The target was a tetratricopeptide repeat protein from Phycisphaerae, a fold built from paired helices; the chain shown may be one domain of it. The binder was a nanobody. Residues are numbered sequentially along each chain as shown, not by an antibody scheme.

Target sequence: MSNASDRLTKLQAMLERQPGDTFTLYAIGLEYKKAGDHERAIEHLDKVIQFDPGYCYAYYQKGQILETVGDIDAAKTVYQAGIASARAKGDAHALSELQGALQMIE

Starting nanobody: QVQLQESGGGLVQAGGSLRLSCKASGITFSPDIMTWYRQAPGKERELVALIFDDGESETVDSVKGRFTISRDNVQNTVYLEMNNLKPEDTAVYYCNALSLSLNRFYWGQGTQVTVSS

Backbone model:
């Protein structure tokens, strides 16, 4: 019954009911990432960051996609922005994840 | 007809745990998504975690690693296991269900969670 296409349809219906919900946008971004649609994944993750610059994992996910498509310089930049966001928020868990990801490609 | 009822809230010390439940009654279908939201005083309601009918789930950054959502499709109940609670988790927690076939979004009335330092 539920697969990546079905989950996207359900999330889009949820977003229609609450159009600015950053978590729903993030979840949509993750489904596009799972499907290999990197452009739409980044598009939705960028909307998450625009609505909530403190959404630390959106930076992490975007960085992962940028690594996958070979844009390592952009990935480093996004991870650094995520680190700054996690520090400002005091989110030690997100900070550790972002630092680890950046270290792997430095 | 369809009603969502949250339970399991209360007062807990920082570092403690709570398990929230939300039972859907009057339901003749499996909701496509069940969701926990929360609303702290003076803040907008925010989505905390969601779970699809296939059991796949997502949680918001601020609670990742501490909260776990699960569902029992036989009992039409969704759970939120909350561990290592912090004062900033203090909020009214709301259950929500989405049905595509009915084109409806259903809300519970909420349960208060208070985390003292």
């Amino acid at each position: 019954m539920s697969n990546a296409s079905d989950r996207l349809t359900k999330l889009q219906a949820m977003l229609e009911r609450q159009p600015g919900d950053t978590f729903t946008l993030y979840a949509i971004g993750l489904e596009y990432k799972k499907a290999g649609d990197h452009e739409r994944a980044i598009e939705h993750l960028d909307k998450v960051i625009q609505f909530d610059p403190g959404y630390c994992y959106a930076y992490y996910q975007k960085g992962q996609i940028l690594e996958t498509v070979g844009d390592i310089d952009a990935a480093k930049t996004v991870y650094q922005a995520g680190i700054a966001s996690a520090r400002a928020k005091g989110d030690a868990h997100a900070l550790s994840e972002l630092q680890g990801a950046l270290q792997m490609i430095e | 007809q369809v009603q969502l009822q949250e339970s399991g809230g209360g007062l807990v010390q920082a570092g403690g745990s709570l398990r929230l439940s939300c039972k859907a009654s009057g339901i003749t279908f499996s909701p496509d998504i069940m969701t926990w939201y929360r609303q702290a005083p003076g803040k907008e309601r925010e989505l905390v975690a969601l779970i699809f009918d296939d059991g796949e789930s997502e949680t918001v950054d601020s609670v990742k690693g501490r909260f776990t959502i699960s569902r029992d499709n036989v009992q039409n109940t969704v759970y939120l296991e909350m561990n290592n609670l912090k004062p900033e988790d203090t909020a009214v927690y709301y259950c929500n269900a989405l049905s595509l076939s009915l084109n409806r979004f259903y809300w519970g009335q909420g349960t208060q969670v208070t985390v003292s330092s």

All structures and outcomes below were computed by a model that judges interfaces; nothing was measured, and whether any of these designs binds is unknown.

In its modelled pose, the starting design lay mainly against helical residues of the target, from R7 to F23. The binder's CDR1 placed I33 over the target's K10, L11 and M14, with D32 paired to K10. In CDR2, L50 met the target's M14 and F23, while F52 covered R7, K10 and L11. Around them sat four acids: D53 formed a salt bridge with the target's K10, D54 with R7 and E56 with K34, while E58 rested against F23. In CDR3, F105 touched the target's M14, R17 and Q18, and the backbone of N103 hydrogen-bonded to R17. The binder's framework added Y37, L47, D61 and K64 at the edges. The site thus combined a greasy strip with several positive charges.

**Trial 1: I33K**

The first mutant carried I33K, in the middle of CDR1. It brought a large predicted loss, and the starting design remained the parent. I33 had rested on the target's K10, L11 and M14. The model could not place the lysine mutant with certainty, so its new contacts can't be read. A likely reason is that lysine put a positive charge beside the target's K10 and gave up a greasy side chain that suited L11 and M14.

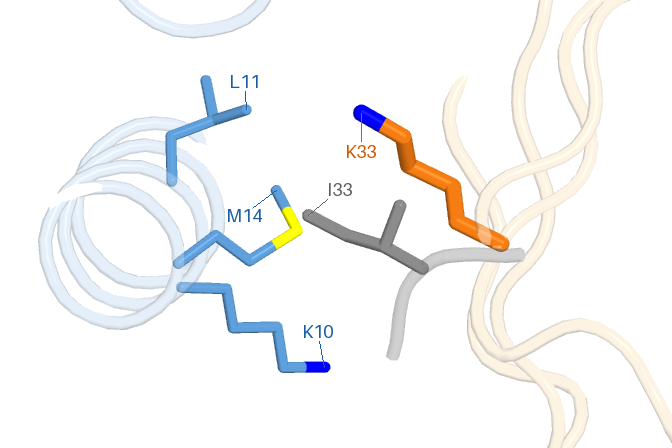
I33K in close-up, with the old side chain in gray, the new one in orange and the target's K10, L11 and M14 in blue. In every panel, a dashed line is a polar contact in that particular model; some don't hold up in repeat predictions, and the text doesn't count them.

**Trial 2: F52D**

Next came F52D in CDR2. Predicted binding was much reduced, and the parent stood. The phenylalanine had spread over the target's R7, K10 and L11; with aspartate, no trustworthy placement emerged. Although an acid might seem welcome near R7 and K10, aspartate is small and charged, and probably could not replace the ring's hydrophobic cover over L11.

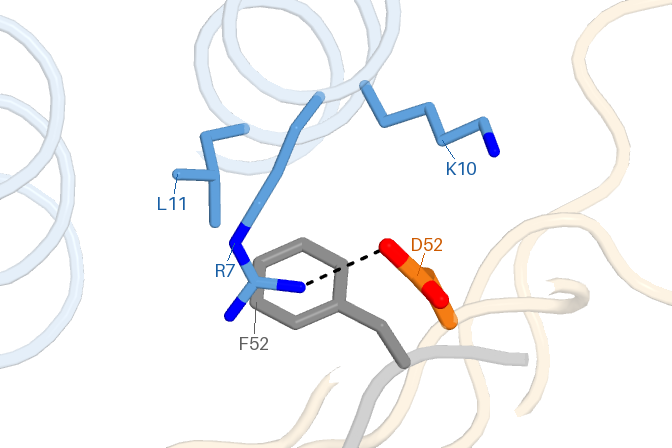
The F52D replacement beside the target's R7, K10 and L11.

**Trial 3: N103E**

In CDR3, N103 was replaced by glutamate. The result was a plain predicted loss, and the mutant was set aside. In the parent, the backbone of N103 hydrogen-bonded to the target's R17. Glutamate's charge is opposite to that of R17, yet the model reached no dependable pose for the mutant. The contacts therefore don't explain the loss; they show only that a favorable charge match on paper was not enough.

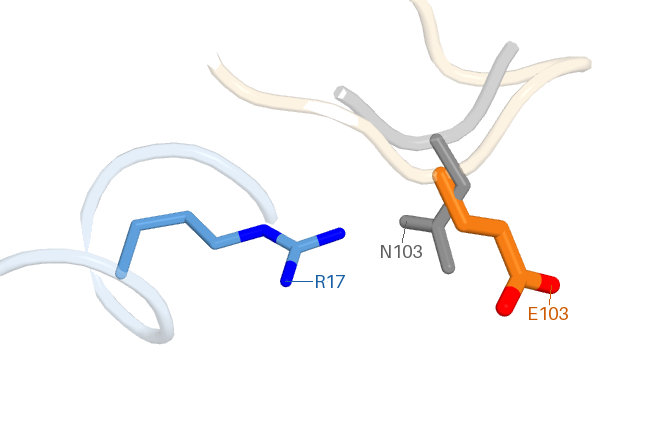
N103E near the target's R17.

**Trial 4: L50E + F52M + D53G**

Three neighboring CDR2 residues changed together: L50E, F52M and D53G. The outcome was a large predicted loss, so the parent was unchanged. L50 had touched the target's M14 and F23, F52 had covered R7, K10 and L11, and D53 had formed a salt bridge with K10. None of the replacements could be placed reliably. The set put a charge where the target was greasy and removed one where it was positive, which plausibly hurt, but the three effects can't be separated.

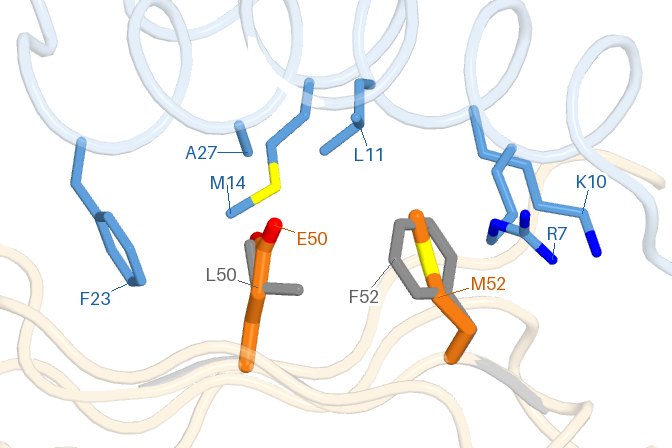
L50E and F52M, laid onto the parent's pose, with the target's R7, K10, L11, M14, F23 and A27.

**Trial 5: L50A + R104L + F105N**

This mutant combined L50A in CDR2 with R104L and F105N in CDR3. Predicted binding fell far below the parent's, and the parent was retained. L50 had lain on the target's M14 and F23, and F105 on M14, R17 and Q18, while R104 had made only marginal contact with R17. The mutant's pose was too uncertain to show what replaced them. Alanine is smaller than leucine and asparagine more polar than phenylalanine, so lost hydrophobic cover is a reasonable inference, without a verdict on any single replacement.

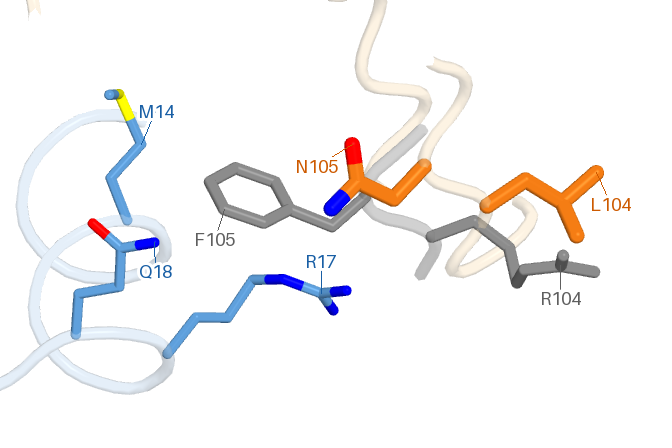
R104L and F105N beside the target's M14, R17 and Q18.

**Trial 6: I33V + F52D + D54R**

Here I33V in CDR1 joined F52D and D54R in CDR2. It gave another large predicted loss, leaving the parent in place. I33 and F52 had shared the target's K10 and L11, and D54 had formed a salt bridge with R7. No firm pose was obtained. F52D had already been costly alone, and D54R set a positive charge where the parent had faced the target's R7 with a negative one. The mild change I33V can't be judged from this trial.

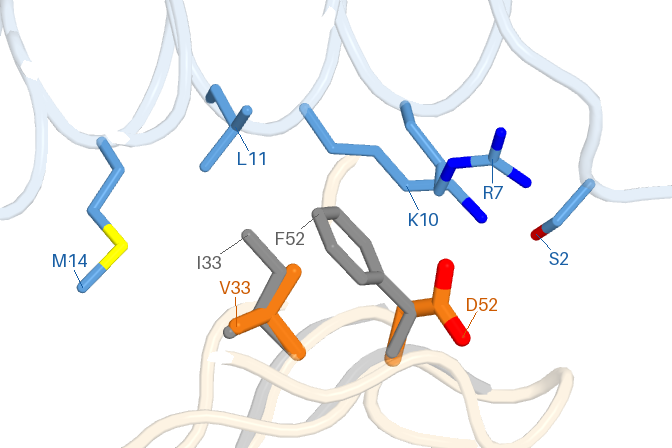
I33V and F52D, laid onto the parent's pose, with the target's S2, R7, K10, L11 and M14.

**Trial 7: D54S**

D54 in CDR2 was replaced by serine, alone. This was a predicted gain, and the mutant became the new parent. D54's salt bridge with the target's R7 disappeared, and S54 made no lasting contact of its own. Yet R7 did not go unpaired: the binder's E56 now formed a salt bridge with it. The binder's Y37 also reached the target's M14, while D61 lost its hydrogen bond to the backbone of Y57. Perhaps one well-placed acid served R7 better than a crowd of them. E58 now lay uncomfortably near the target's E31, a like charge.

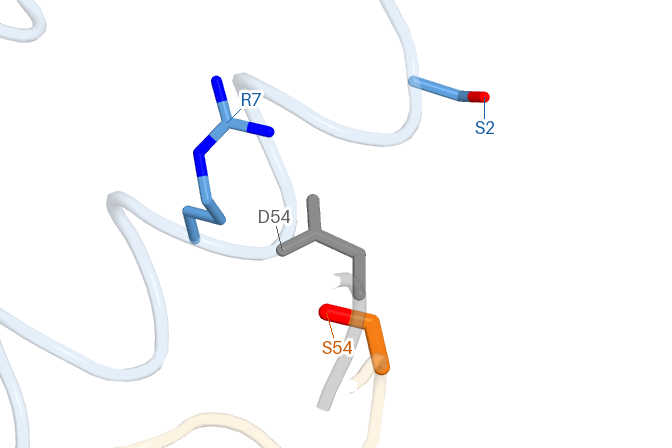
D54S with the target's S2 and R7.

**Trial 8: D32G**

The new parent then received D32G in CDR1. Predicted binding was sharply reduced, and D54S remained the parent. D32 had both touched the target's K10 and formed a salt bridge with it. Glycine has no side chain to do either, and the model lost its grip on the pose. The missing charge partner for K10 is the simplest explanation.

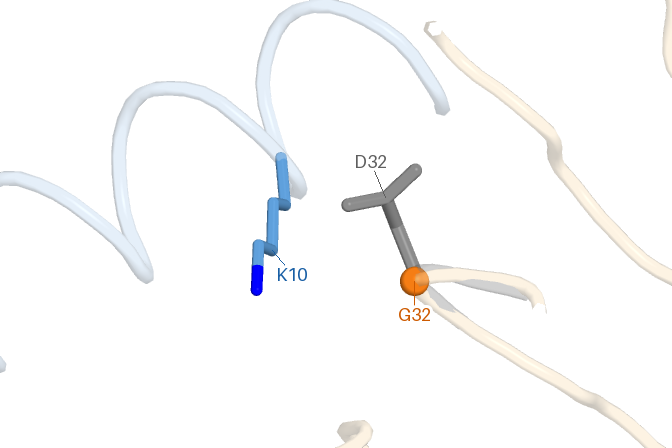
D32G, laid onto the parent's pose, beside the target's K10.

**Trial 9: E58I + L100K + L102R**

E58I in CDR2 was combined with L100K and L102R in CDR3. The mutant suffered a large predicted loss and was not carried forward. E58 had touched the target's F23 with E31 close by; L100 had only grazed T9, K10 and A13, and L102 had no lasting contact. The mutant's own contacts remained unclear. Two added positive charges near a surface already holding the target's K10 and R17 may have been unwelcome, but this trial leaves E58I itself untested.

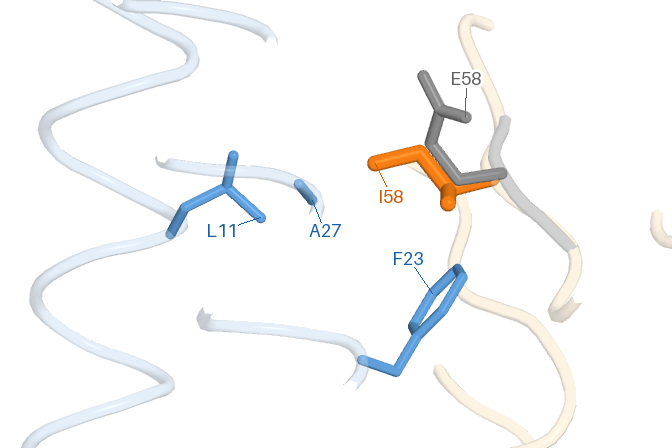
E58I, laid onto the parent's pose, with the target's L11, F23 and A27.

**Trial 10: T35I + F52I + F105I**

Isoleucine was introduced at three places: T35I in CDR1, F52I in CDR2 and F105I in CDR3. Predicted binding dropped heavily, and the parent stayed. T35 had touched the target's M14, F52 had covered R7, K10 and L11, and F105 had met M14, R17 and Q18. No settled pose followed. All three replacements were greasy, so hydrophobic character alone was evidently not sufficient; isoleucine's smaller, branched shape may have filled the space at 52 poorly, though the blame can't be divided.

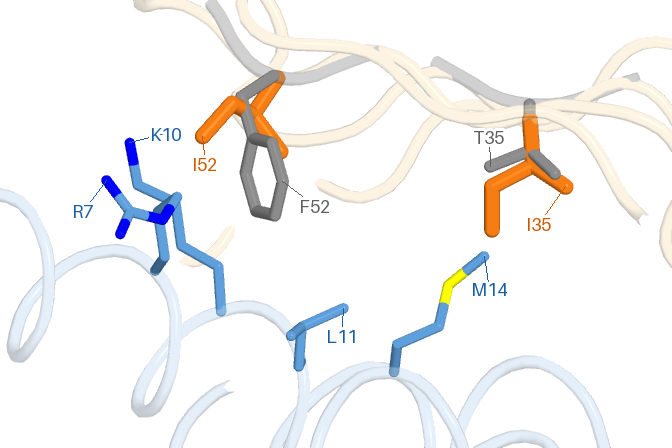
T35I and F52I, laid onto the parent's pose, with the target's R7, K10, L11 and M14.

**Trial 11: E58W + N96Y + N103E**

This mutant joined E58W in CDR2 to N96Y and N103E in CDR3. The prediction was a large loss, and the parent was kept. E58 had lain on the target's F23 near the like-charged E31, N96 had no lasting contact, and N103 hydrogen-bonded to R17 through both backbone and side chain. The mutant's placement was unreliable. N103E had already lowered the prediction alone in the starting design, so it may have contributed here, but the two bulky aromatic replacements can't be cleared.

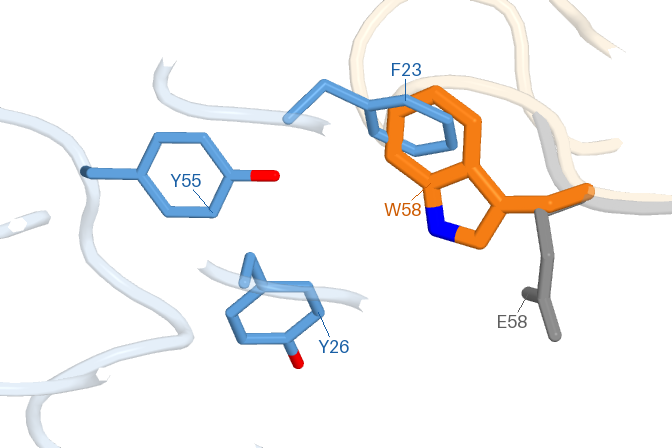
E58W, laid onto the parent's pose, with the target's F23, Y26 and Y55.

**Trial 12: E58H**

At the same CDR2 position, E58 was replaced by histidine alone. Predicted binding was improved, and this mutant became the parent. E58 had touched the target's F23 while crowding E31 with a like charge. H58 kept F23, added A27, L30 and E31, and hydrogen-bonded to E31. The likely benefit was that histidine removed the clash of charges while offering both a ring for the greasy residues and a polar group for E31.

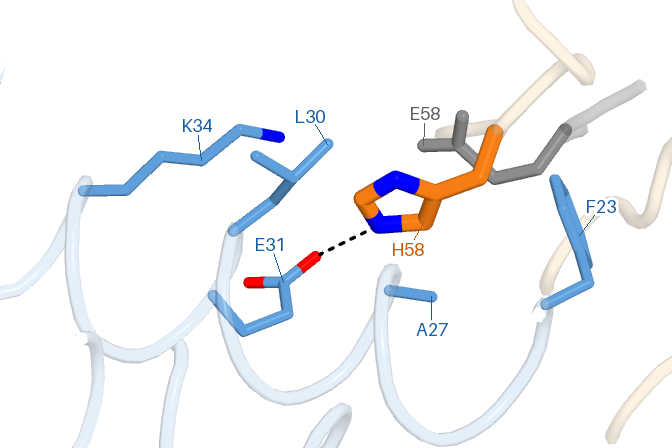
E58H among the target's F23, A27, L30, E31 and K34.

**Trial 13: S54A + E56D + F105M**

Two CDR2 replacements, S54A and E56D, came with F105M in CDR3. Together they gave a further predicted gain and formed the next parent. S54 had by now hydrogen-bonded to the target's S2; A54 kept only the touch. D56 held the salt bridge with R7 and the hydrogen bond to S2, and added one to the backbone of S2. M105 still met M14, R17 and Q18. The extra bond at 56 may have helped, but no single replacement can be credited.

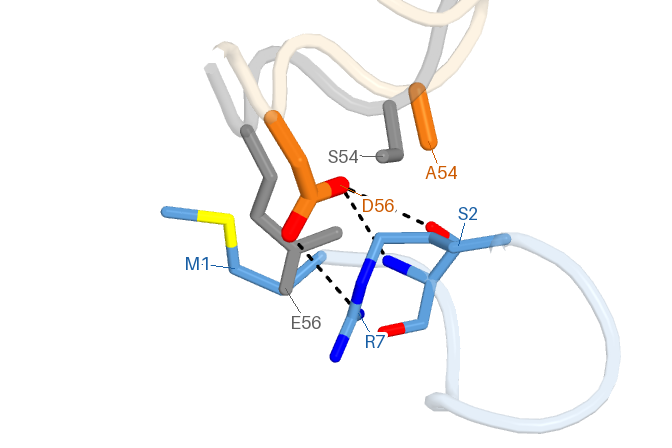
S54A and E56D with the target's M1, S2 and R7.

**Trial 14: D56E + H58N + L100V**

D56E and H58N in CDR2 were paired with L100V in CDR3. The mutant showed a plain predicted loss, and the parent held. E56 reproduced every contact of D56 with the target's S2 and R7, and V100 settled on K10, which L100 had only brushed. The visible damage was at 58: asparagine kept F23 but lost A27, L30 and E31, including the hydrogen bond to E31. Asparagine's smaller, ringless side chain is thus the likeliest cause, though not an isolated one.

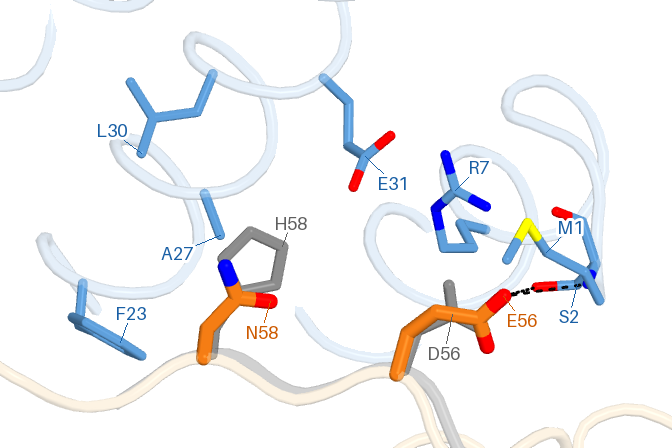
D56E and H58N with the target's M1, S2, R7, F23, A27, L30 and E31.

**Trial 15: L50F + N103S + R104D**

L50F in CDR2 was tried with N103S and R104D in CDR3. Predicted binding was far lower, and the parent was retained. Locally, much looked favorable: F50 touched the target's L11, M14, F23 and A27, and D104 formed a salt bridge with R17. However, S103 kept only its backbone hydrogen bond to R17, and the binder's H58 lost L30 and E31. The larger ring at 50 may have disturbed its neighbor H58, but the contacts don't fully account for so large a loss.

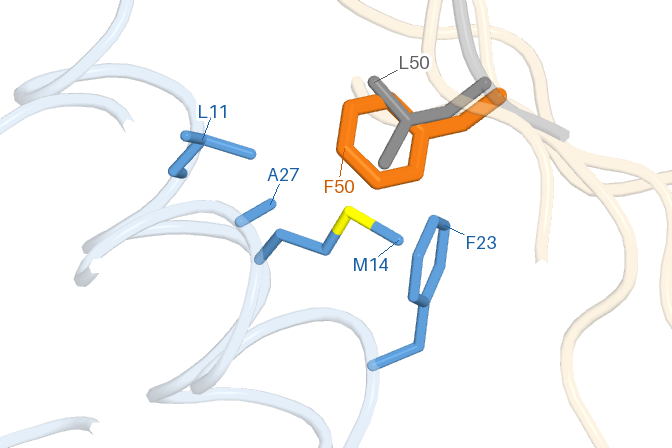
L50F with the target's L11, M14, F23 and A27.

**Trial 16: F52W**

Finally, F52 in CDR2 became tryptophan. This too was a large predicted loss, so the parent was not replaced. W52 kept the target's R7, K10 and L11 and even added a hydrogen bond to the backbone of R7, while the binder's H58 lost its contact with E31. Tryptophan's greater bulk may have fitted poorly, but the contacts alone don't explain the size of the drop.

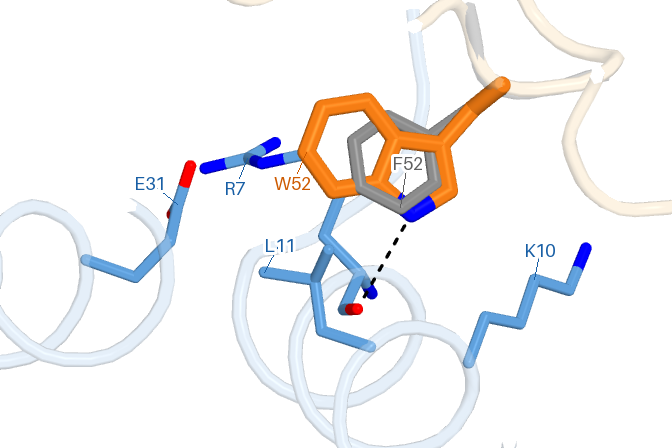
F52W with the target's R7, K10, L11 and E31.

The best design overall was therefore the mutant from trial 13, which differed from the start by D54A, E56D, E58H and F105M and had a large predicted gain over it.

Final nanobody: QVQLQESGGGLVQAGGSLRLSCKASGITFSPDIMTWYRQAPGKERELVALIFDAGDSHTVDSVKGRFTISRDNVQNTVYLEMNNLKPEDTAVYYCNALSLSLNRMYWGQGTQVTVSS

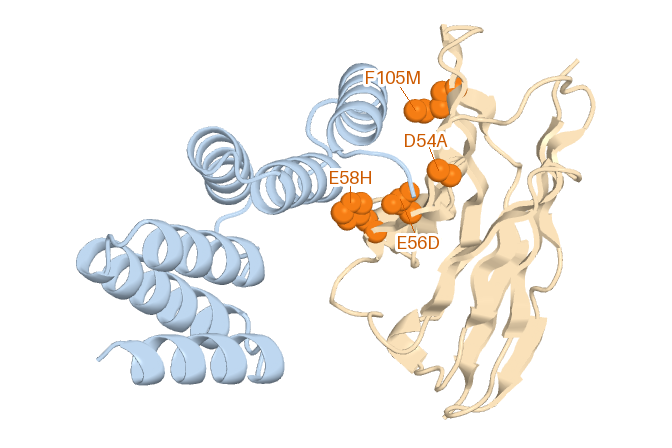
The whole final complex, with the target in pale blue, the binder in pale orange and the side chains that differ from the start as orange spheres.

**What this target wants from a binder**

The predictions favor a hydrophobic core ringed by a few well-placed polar groups. At 52, phenylalanine over the target's R7, K10 and L11 was the best choice seen: aspartate and tryptophan each failed alone, and methionine and isoleucine failed in company. At 33, a greasy side chain suits K10, L11 and M14, and lysine should be avoided. Leucine at 50 is the safe choice against L11 and F23, since glutamate, alanine and phenylalanine all appeared in losing sets, though never alone.

Charge needs placing, not piling up. An acid at 32 answers the target's K10, and D53 does the same in the final pose, though its value was never isolated. At 56, aspartate or glutamate can pair with R7 and reach S2. At 54, a small uncharged residue is favored over aspartate. At 58, histidine suits the mixed surface of F23, A27, L30 and E31; glutamate crowds E31, and asparagine probably reaches too little.

In CDR3, asparagine at 103 is best kept for its bonds to R17, as glutamate lowered the prediction alone. Position 105 accepts phenylalanine or methionine against M14, R17 and Q18, while asparagine and isoleucine there remain doubtful. The last two trials add a caution: more contacts in a model do not guarantee a better prediction.